# A helical minibinder against a DUF4411 domain-containing protein

The starting design was a 74-residue minibinder with three helices, set against a DUF4411 domain-containing protein. All structures and binding effects described here were predicted, and none was measured.

Target sequence: MPSQPVFLLDANAFIESAKRYYAFSIAPGYWDGLIFHAQKGPVRSIDRVKTEIDKGKDDLKIWVDTNFQEWFESTNQQDVIDAYGRVMTWALGQPQYTAFAKAEFAKAADGWLIAHALAKRYVVVSDEYYDPNIRRRIKIPNVCRAIGVSYLNTFEMLHALHVQLTLPSQ

Starting binder sequence: DEDEDEAEAVMEFVKWLLKFIGYAGKEMLRAIKDFVKQMIREIKDDGGDDEVSKEIIDALRALLKRVEDLIKKQ

Backbone model:
């Protein structure tokens, strides 16, 4: 029985999207698409990503509080906490990464996002690129491949959700 | 002040580890142990003789002792 995947947005699917790829003034359809599909069920994020957005104190925070507040799922669930332990055990044990990169990863929402997706069998959404040789930063695709969590980028998510960005009709 | 930002990140992570090592199973405790040893080596390899580096190493050694004690209890 195939079910629609749930897409779990990383922080930059909001923050970098608002600054660059899908600025509100350029691509309001991206944001409308997020609301529509969050209401239908296939788009979510996590509380720790919301915390990162809150630091911006900008139009994105206002938009999120107004339109997307309900769709940040709690990471304070035992299955997610157990999965986070698995993610961090892997990360801390990798000789590839510097100790600083490991510390930064532990501070970020990224590990919790991947853990949440692992526990719930969601698909991580991130525009980061896989980099097998990076040492100074632990990237979301690198972890997802190592742990066995499905991931794709925002363009692939929009295709899967059939979101089209068009001129406004009247 | 990139060095100060890195030191703050490390100290925040050490504090986080101290809160959660009581939950950690054997595999995670071993990973933390390896991480702590790695961090001490990296600080020393960078010539970390200053007061900030010494404070971080002291915190890491205290964490290492706690982790080693917990491994023995399991």

The binder's first two helices formed the interface. On helix 1, Glu6 lay against target Phe100, Phe13 sat among target Met88, Leu92, Ala103 and Ala106, and Trp16 met target Tyr84. On helix 2, Met28 and Ala31 covered target Thr89, with Ala31 also reaching Leu92, while Phe35 rested on target Leu92, Ala99 and Lys102.

Further along helix 2, binder Gln38, Met39 and Glu42 gathered around target Ala99, where a loop ran into a helix. Gln38 formed hydrogen bonds with target Lys102 and the backbone of target Tyr97. Each variant was compared with the parent sequence, meaning the best design up to that point.

## Helix 2 beside target Thr98 and Ala99

The first replacement was E42K, and the prediction was reduced binding. Binder Glu42 had leaned on target Thr98 and Ala99 and formed a hydrogen bond with the Ala99 backbone. A carboxylate can accept a hydrogen bond from a backbone NH, whereas the charged amine of lysine cannot, which may explain the loss. The variant could not be placed reliably on the target and was dropped.

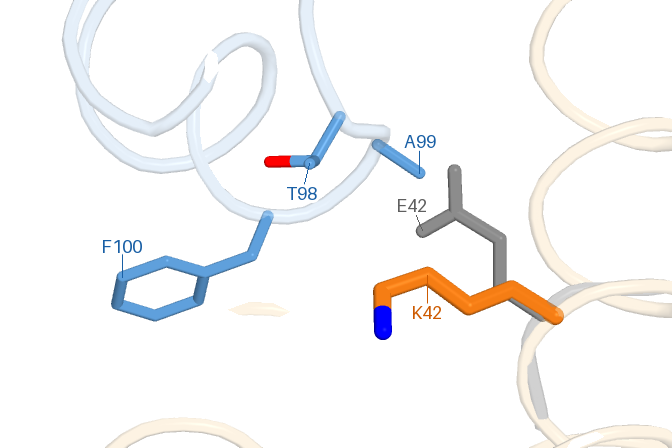
E42K is overlaid on the parent's pose, with the old side chain in gray, the new one in orange and target Thr98, Ala99 and Phe100 in blue. In every panel, a dashed line is a polar contact in that particular model; the discussion ignores those that don't recur across predictions.

In the E42R variant, predicted recognition of the target was far poorer. Arginine, like lysine, is positively charged and donates hydrogen bonds, so it probably could not take over the role of binder Glu42 at the target backbone. Again no dependable pose emerged, and the starting design remained the parent sequence.

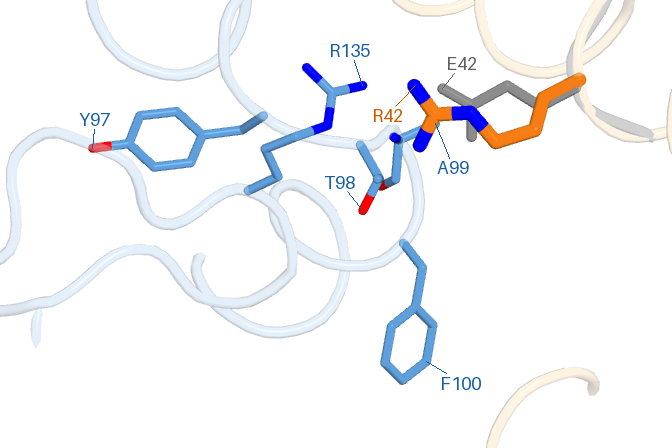
E42R is overlaid on the parent's pose near target Tyr97, Thr98, Ala99, Phe100 and Arg135.

## Helix 1 facing target Glu104

Applied to this binder, A9T was predicted to be highly beneficial for binding. Binder Ala9 had only grazed target Ala103 and Glu104. Thr9 settled against both, reached target Phe100 and formed a hydrogen bond with Glu104. Threonine adds a methyl group and a hydroxyl, a combination that seemed to suit this partly nonpolar, partly acidic patch. A9T was carried forward.

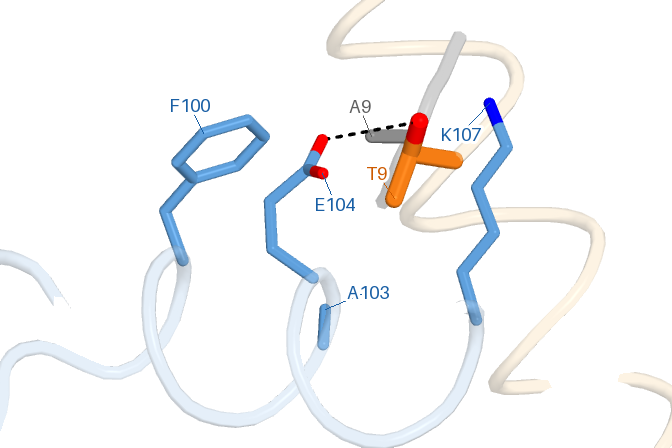
A9T is shown with target Phe100, Ala103, Glu104 and Lys107.

## Helix 2 from target Thr89 to Lys102

Together, A31R, I32V and Q38D greatly weakened predicted binding. In the parent, binder Ala31 sat against target Thr89 and Leu92, Ile32 brushed Leu92, and Gln38 bridged target Tyr97 and Lys102. Arginine may have crowded the space that alanine occupied, and aspartate may have been too short to replace glutamine. Without a trustworthy pose or separate variants, the loss could not be assigned to any one replacement. None was kept.

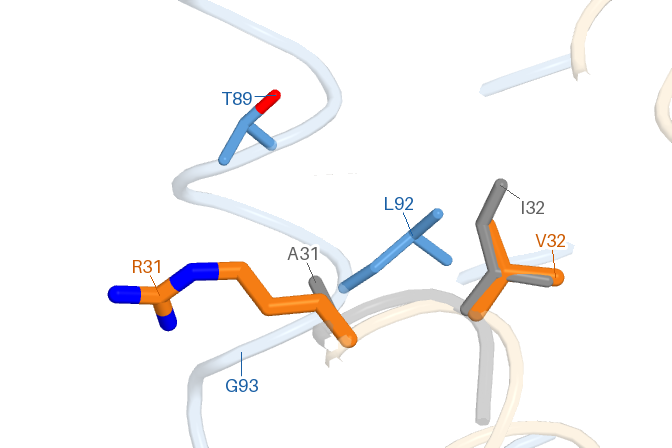
A31R and I32V are shown with target Thr89, Leu92 and Gly93.

Modeling suggested that, upon Q38W, the binder lost much of its affinity for the target. The slim amide of binder Gln38 could both donate and accept hydrogen bonds, which suited a site between the target's Tyr97 backbone and Lys102. Tryptophan is bulky and lacks a comparable acceptor. That mismatch was a plausible cause, although the variant's placement was too uncertain to confirm it. Gln38 stayed.

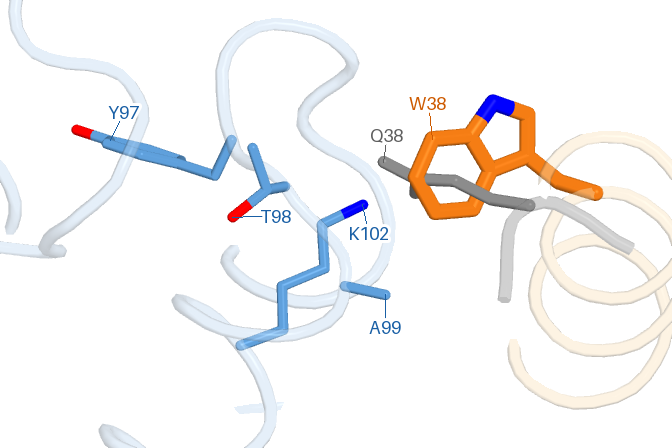
Q38W is shown with target Tyr97, Thr98, Ala99 and Lys102.

When F20T, E27Q and E42D were jointly set against the parent sequence, the predicted advantage went to the parent by a wide margin. Binder positions 20, on helix 1, and 27, on helix 2, only skimmed the target before and after. Asp42 kept the negative charge but, being one carbon shorter, lost the hydrogen bond to target Ala99 and the contact with Thr98.

Packing also shifted elsewhere. Binder Phe13 left target Met88 and Leu92, for example, while binder Tyr23 picked up target Ile81. Reach may therefore matter as well as charge at position 42, though this variant did not isolate E42D. All three replacements were discarded.

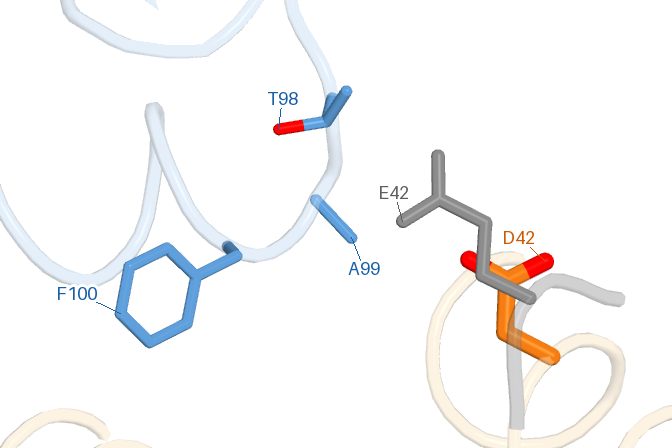
E42D is shown with target Thr98, Ala99 and Phe100.

Next came Q38V, for which the prediction was sharply reduced binding. Short, nonpolar Val38 made no lasting contact with the target, giving up the hydrogen bonds to Tyr97 and Lys102 and the packing against Ala99. Binder Glu42, one helical turn away, also lost its hold on target Thr98 and Ala99. This suggested that Gln38 helped position that whole stretch of helix 2, and the parent sequence was retained.

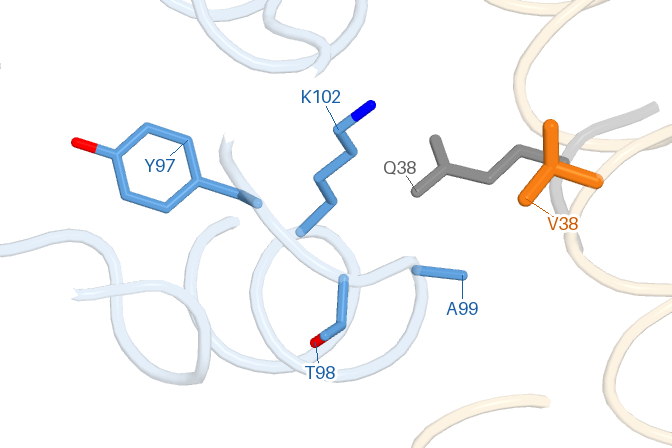
Q38V is shown with target Tyr97, Thr98, Ala99 and Lys102.

In the R30E variant, modeled recognition of the target was essentially intact. Neither arginine nor glutamate at binder position 30 engaged the target steadily, which probably explained why a charge reversal mattered so little. The replacement was not adopted.

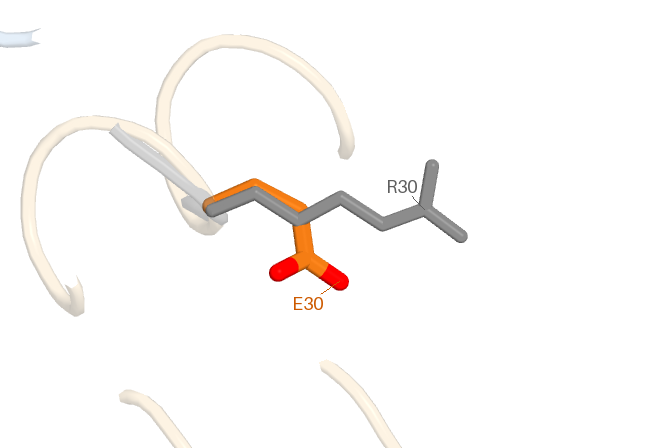
R30E is shown with no target residue close enough to draw.

## The patch around target Leu92 and positions beyond it

F35M was predicted to be beneficial for binding the target. On helix 2, Met35 preserved the contacts of Phe35 with target Leu92, Ala99 and Lys102 and added Ala103. Helix 1 adjusted too. Binder Val10 met target Phe100, and binder Trp16 gained a contact with target Leu92 and a hydrogen bond to Tyr84, while binder Phe13 withdrew from target Met88, Leu92 and Ala106.

The flexible methionine may have let both helices settle differently, so the gain need not have come from its own contacts alone. F35M joined A9T in the parent sequence.

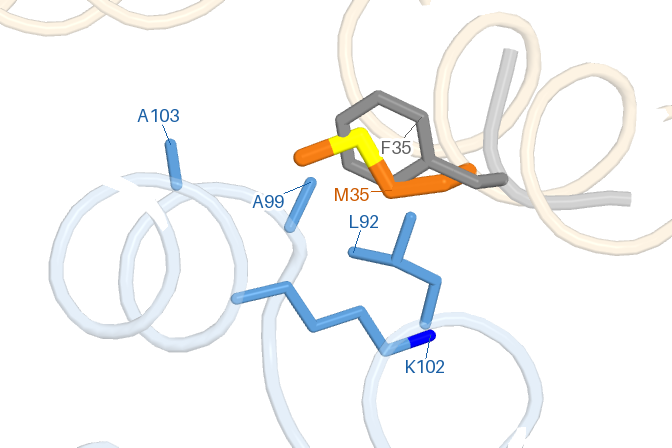
F35M is shown with target Leu92, Ala99, Lys102 and Ala103.

The combination of F13L, R30E and M35F weakened computed binding. Binder Leu13 kept target Ala103 and added Ala106, Glu30 stayed out of the interface, and the restored Phe35 gave up target Ala103. Binder Trp16 lost its hydrogen bond to target Tyr84 and its packing against Leu92 and Ala106. New contacts from binder Thr9 to target Lys107 and from binder Met28 to target Met88 apparently did not compensate.

Undoing F35M could have accounted for the decline, so the effect of Leu13 itself remained unresolved. The parent sequence did not change.

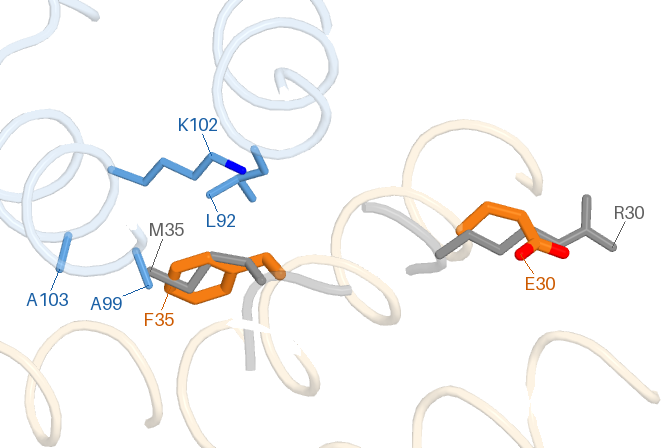
M35F and R30E are shown with target Leu92, Ala99, Lys102 and Ala103.

Modeling suggested that, upon R61E, the binder retained about the same affinity. Position 61 lay on helix 3, and neither side chain there made a persistent contact with the target. Binder Val10 slipped off target Phe100 at no evident cost. The replacement was left out.

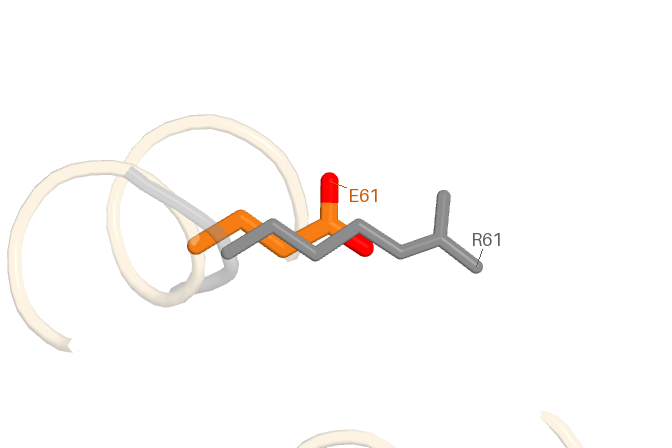
R61E is shown with no target residue near enough to include.

Between a variant carrying M35F, M39A and K44Y and the parent sequence, the predicted advantage went to the variant. All three replacements lay on helix 2. Binder Phe35 again lacked the contact with target Ala103. Met39 had rested on target Ala99 and Phe100, whereas Ala39 only grazed Ala99, and position 44 had no stable target contact as either lysine or tyrosine.

Elsewhere, binder Phe13 regained target Leu92 and Ala106, binder Met28 reached target Gly85, and binder Trp16 let go of target Tyr84 and Met88. A smaller residue at 39 may have made room for Phe35 and Phe13 to fit better, but the contacts did not clearly explain the gain, and no single replacement could be credited. This variant, still carrying A9T, became the parent sequence.

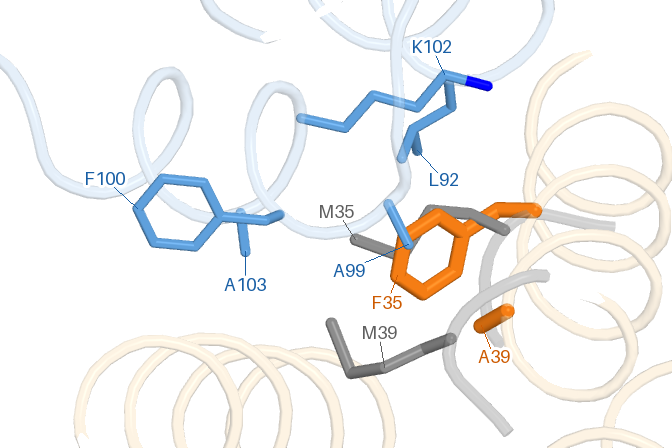
M35F and M39A are shown with target Leu92, Ala99, Phe100, Lys102 and Ala103.

## Outlying positions and the site at target Ala99

For M11L, the prediction was essentially unchanged binding. This exchange of similar nonpolar residues on helix 1 involved no steady target contact before or after. Binder Thr9 lost its hydrogen bond to target Glu104, which hinted that the value of threonine did not rest on that bond alone. Met11 was kept.

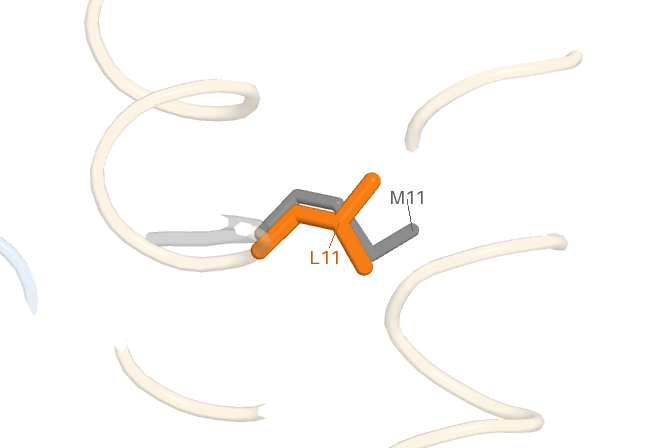
M11L is shown with no target residue close enough to draw.

When R30E was made in the newer parent sequence, predicted recognition was again about the same. Binder position 30 still had no consistent partner on the target with either charge, and Arg30 remained.

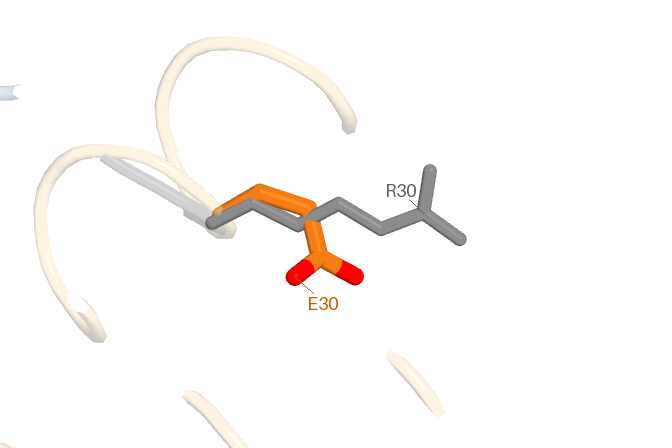
R30E is shown with no target residue near enough to include.

Applied to this binder, E42Y was predicted to be detrimental to binding. Binder Glu42 had touched target Thr98 and bonded to the Ala99 backbone, but Tyr42 held on to neither. Binder Thr9 also lost its packing against target Ala103 and its hydrogen bond to Glu104, although binder Val10, Phe13 and Gln38 gained contacts with target Ala99, Lys102 and Pro95, respectively. A large neutral ring was apparently a poor substitute for the carboxylate, and Glu42 stayed.

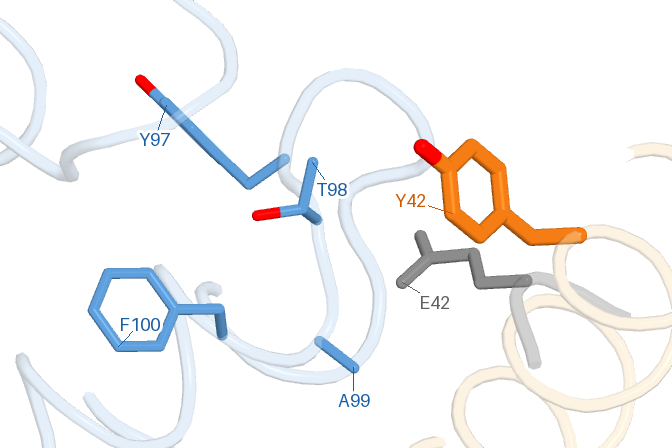
E42Y is shown with target Tyr97, Thr98, Ala99 and Phe100.

I71L had no appreciable effect on predicted binding. It swapped one nonpolar isomer for another on binder helix 3, where neither engaged the target steadily, and it was not carried forward.

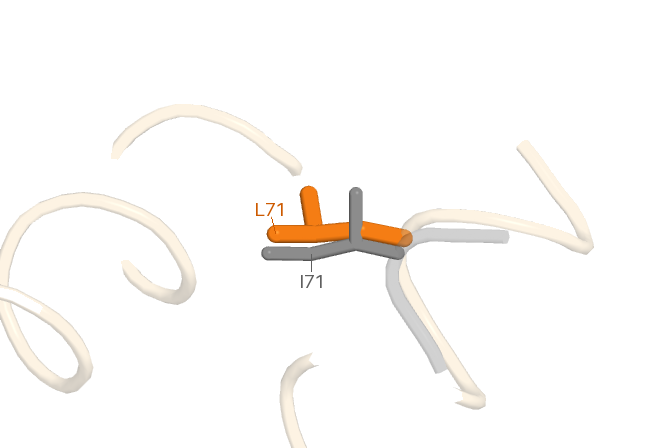
I71L is shown with no target residue close enough to draw.

## The whole interface

The best design overall carried A9T, M39A and K44Y, with position 35 back at its original phenylalanine. Its predicted binding was far better than that of the starting design. Its interface was modeled with confidence and included a salt bridge between binder Glu6 and target Arg136.

Final binder sequence: DEDEDEAETVMEFVKWLLKFIGYAGKEMLRAIKDFVKQAIREIYDDGGDDEVSKEIIDALRALLKRVEDLIKKQ

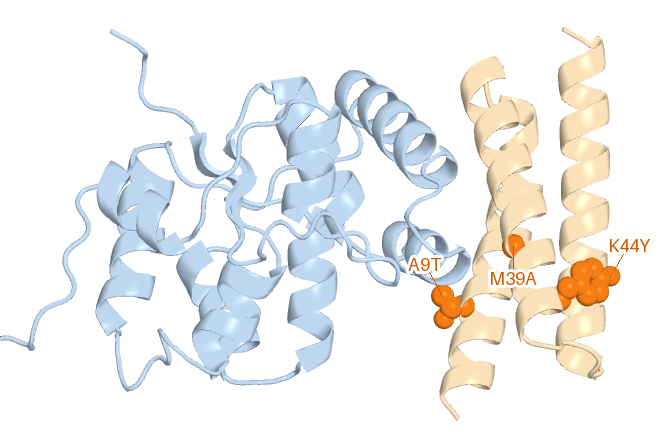
The final complex is shown with the target in pale blue, the binder in pale orange and the side chains that differ from the start as orange spheres.

Against this target, the predictions favored a nonpolar center bordered by well-placed polar groups. Binder Phe13, Met28, Ala31 and Phe35 covered the target surface around Thr89, Leu92 and Ala103, while binder Glu6, Thr9 and Val10 gathered on target Phe100. Position 9 did much better with threonine than with alanine. The preferred nonpolar residue at 35 seemed to depend on context: methionine did better alongside Met39, yet the best design combined phenylalanine with Ala39 and Tyr44.

Where the target's loop met its helix, the predictions favored glutamine at binder position 38 and glutamate at 42, both long enough to form hydrogen bonds with the target backbone. They argued against valine or tryptophan at 38 and against lysine, arginine or tyrosine at 42. Aspartate at either site and arginine at 31 appeared only in unfavorable combinations, so they merit caution. The replacements tried at binder positions 11, 30, 61 and 71, outside the contact surface, offered no predicted gain.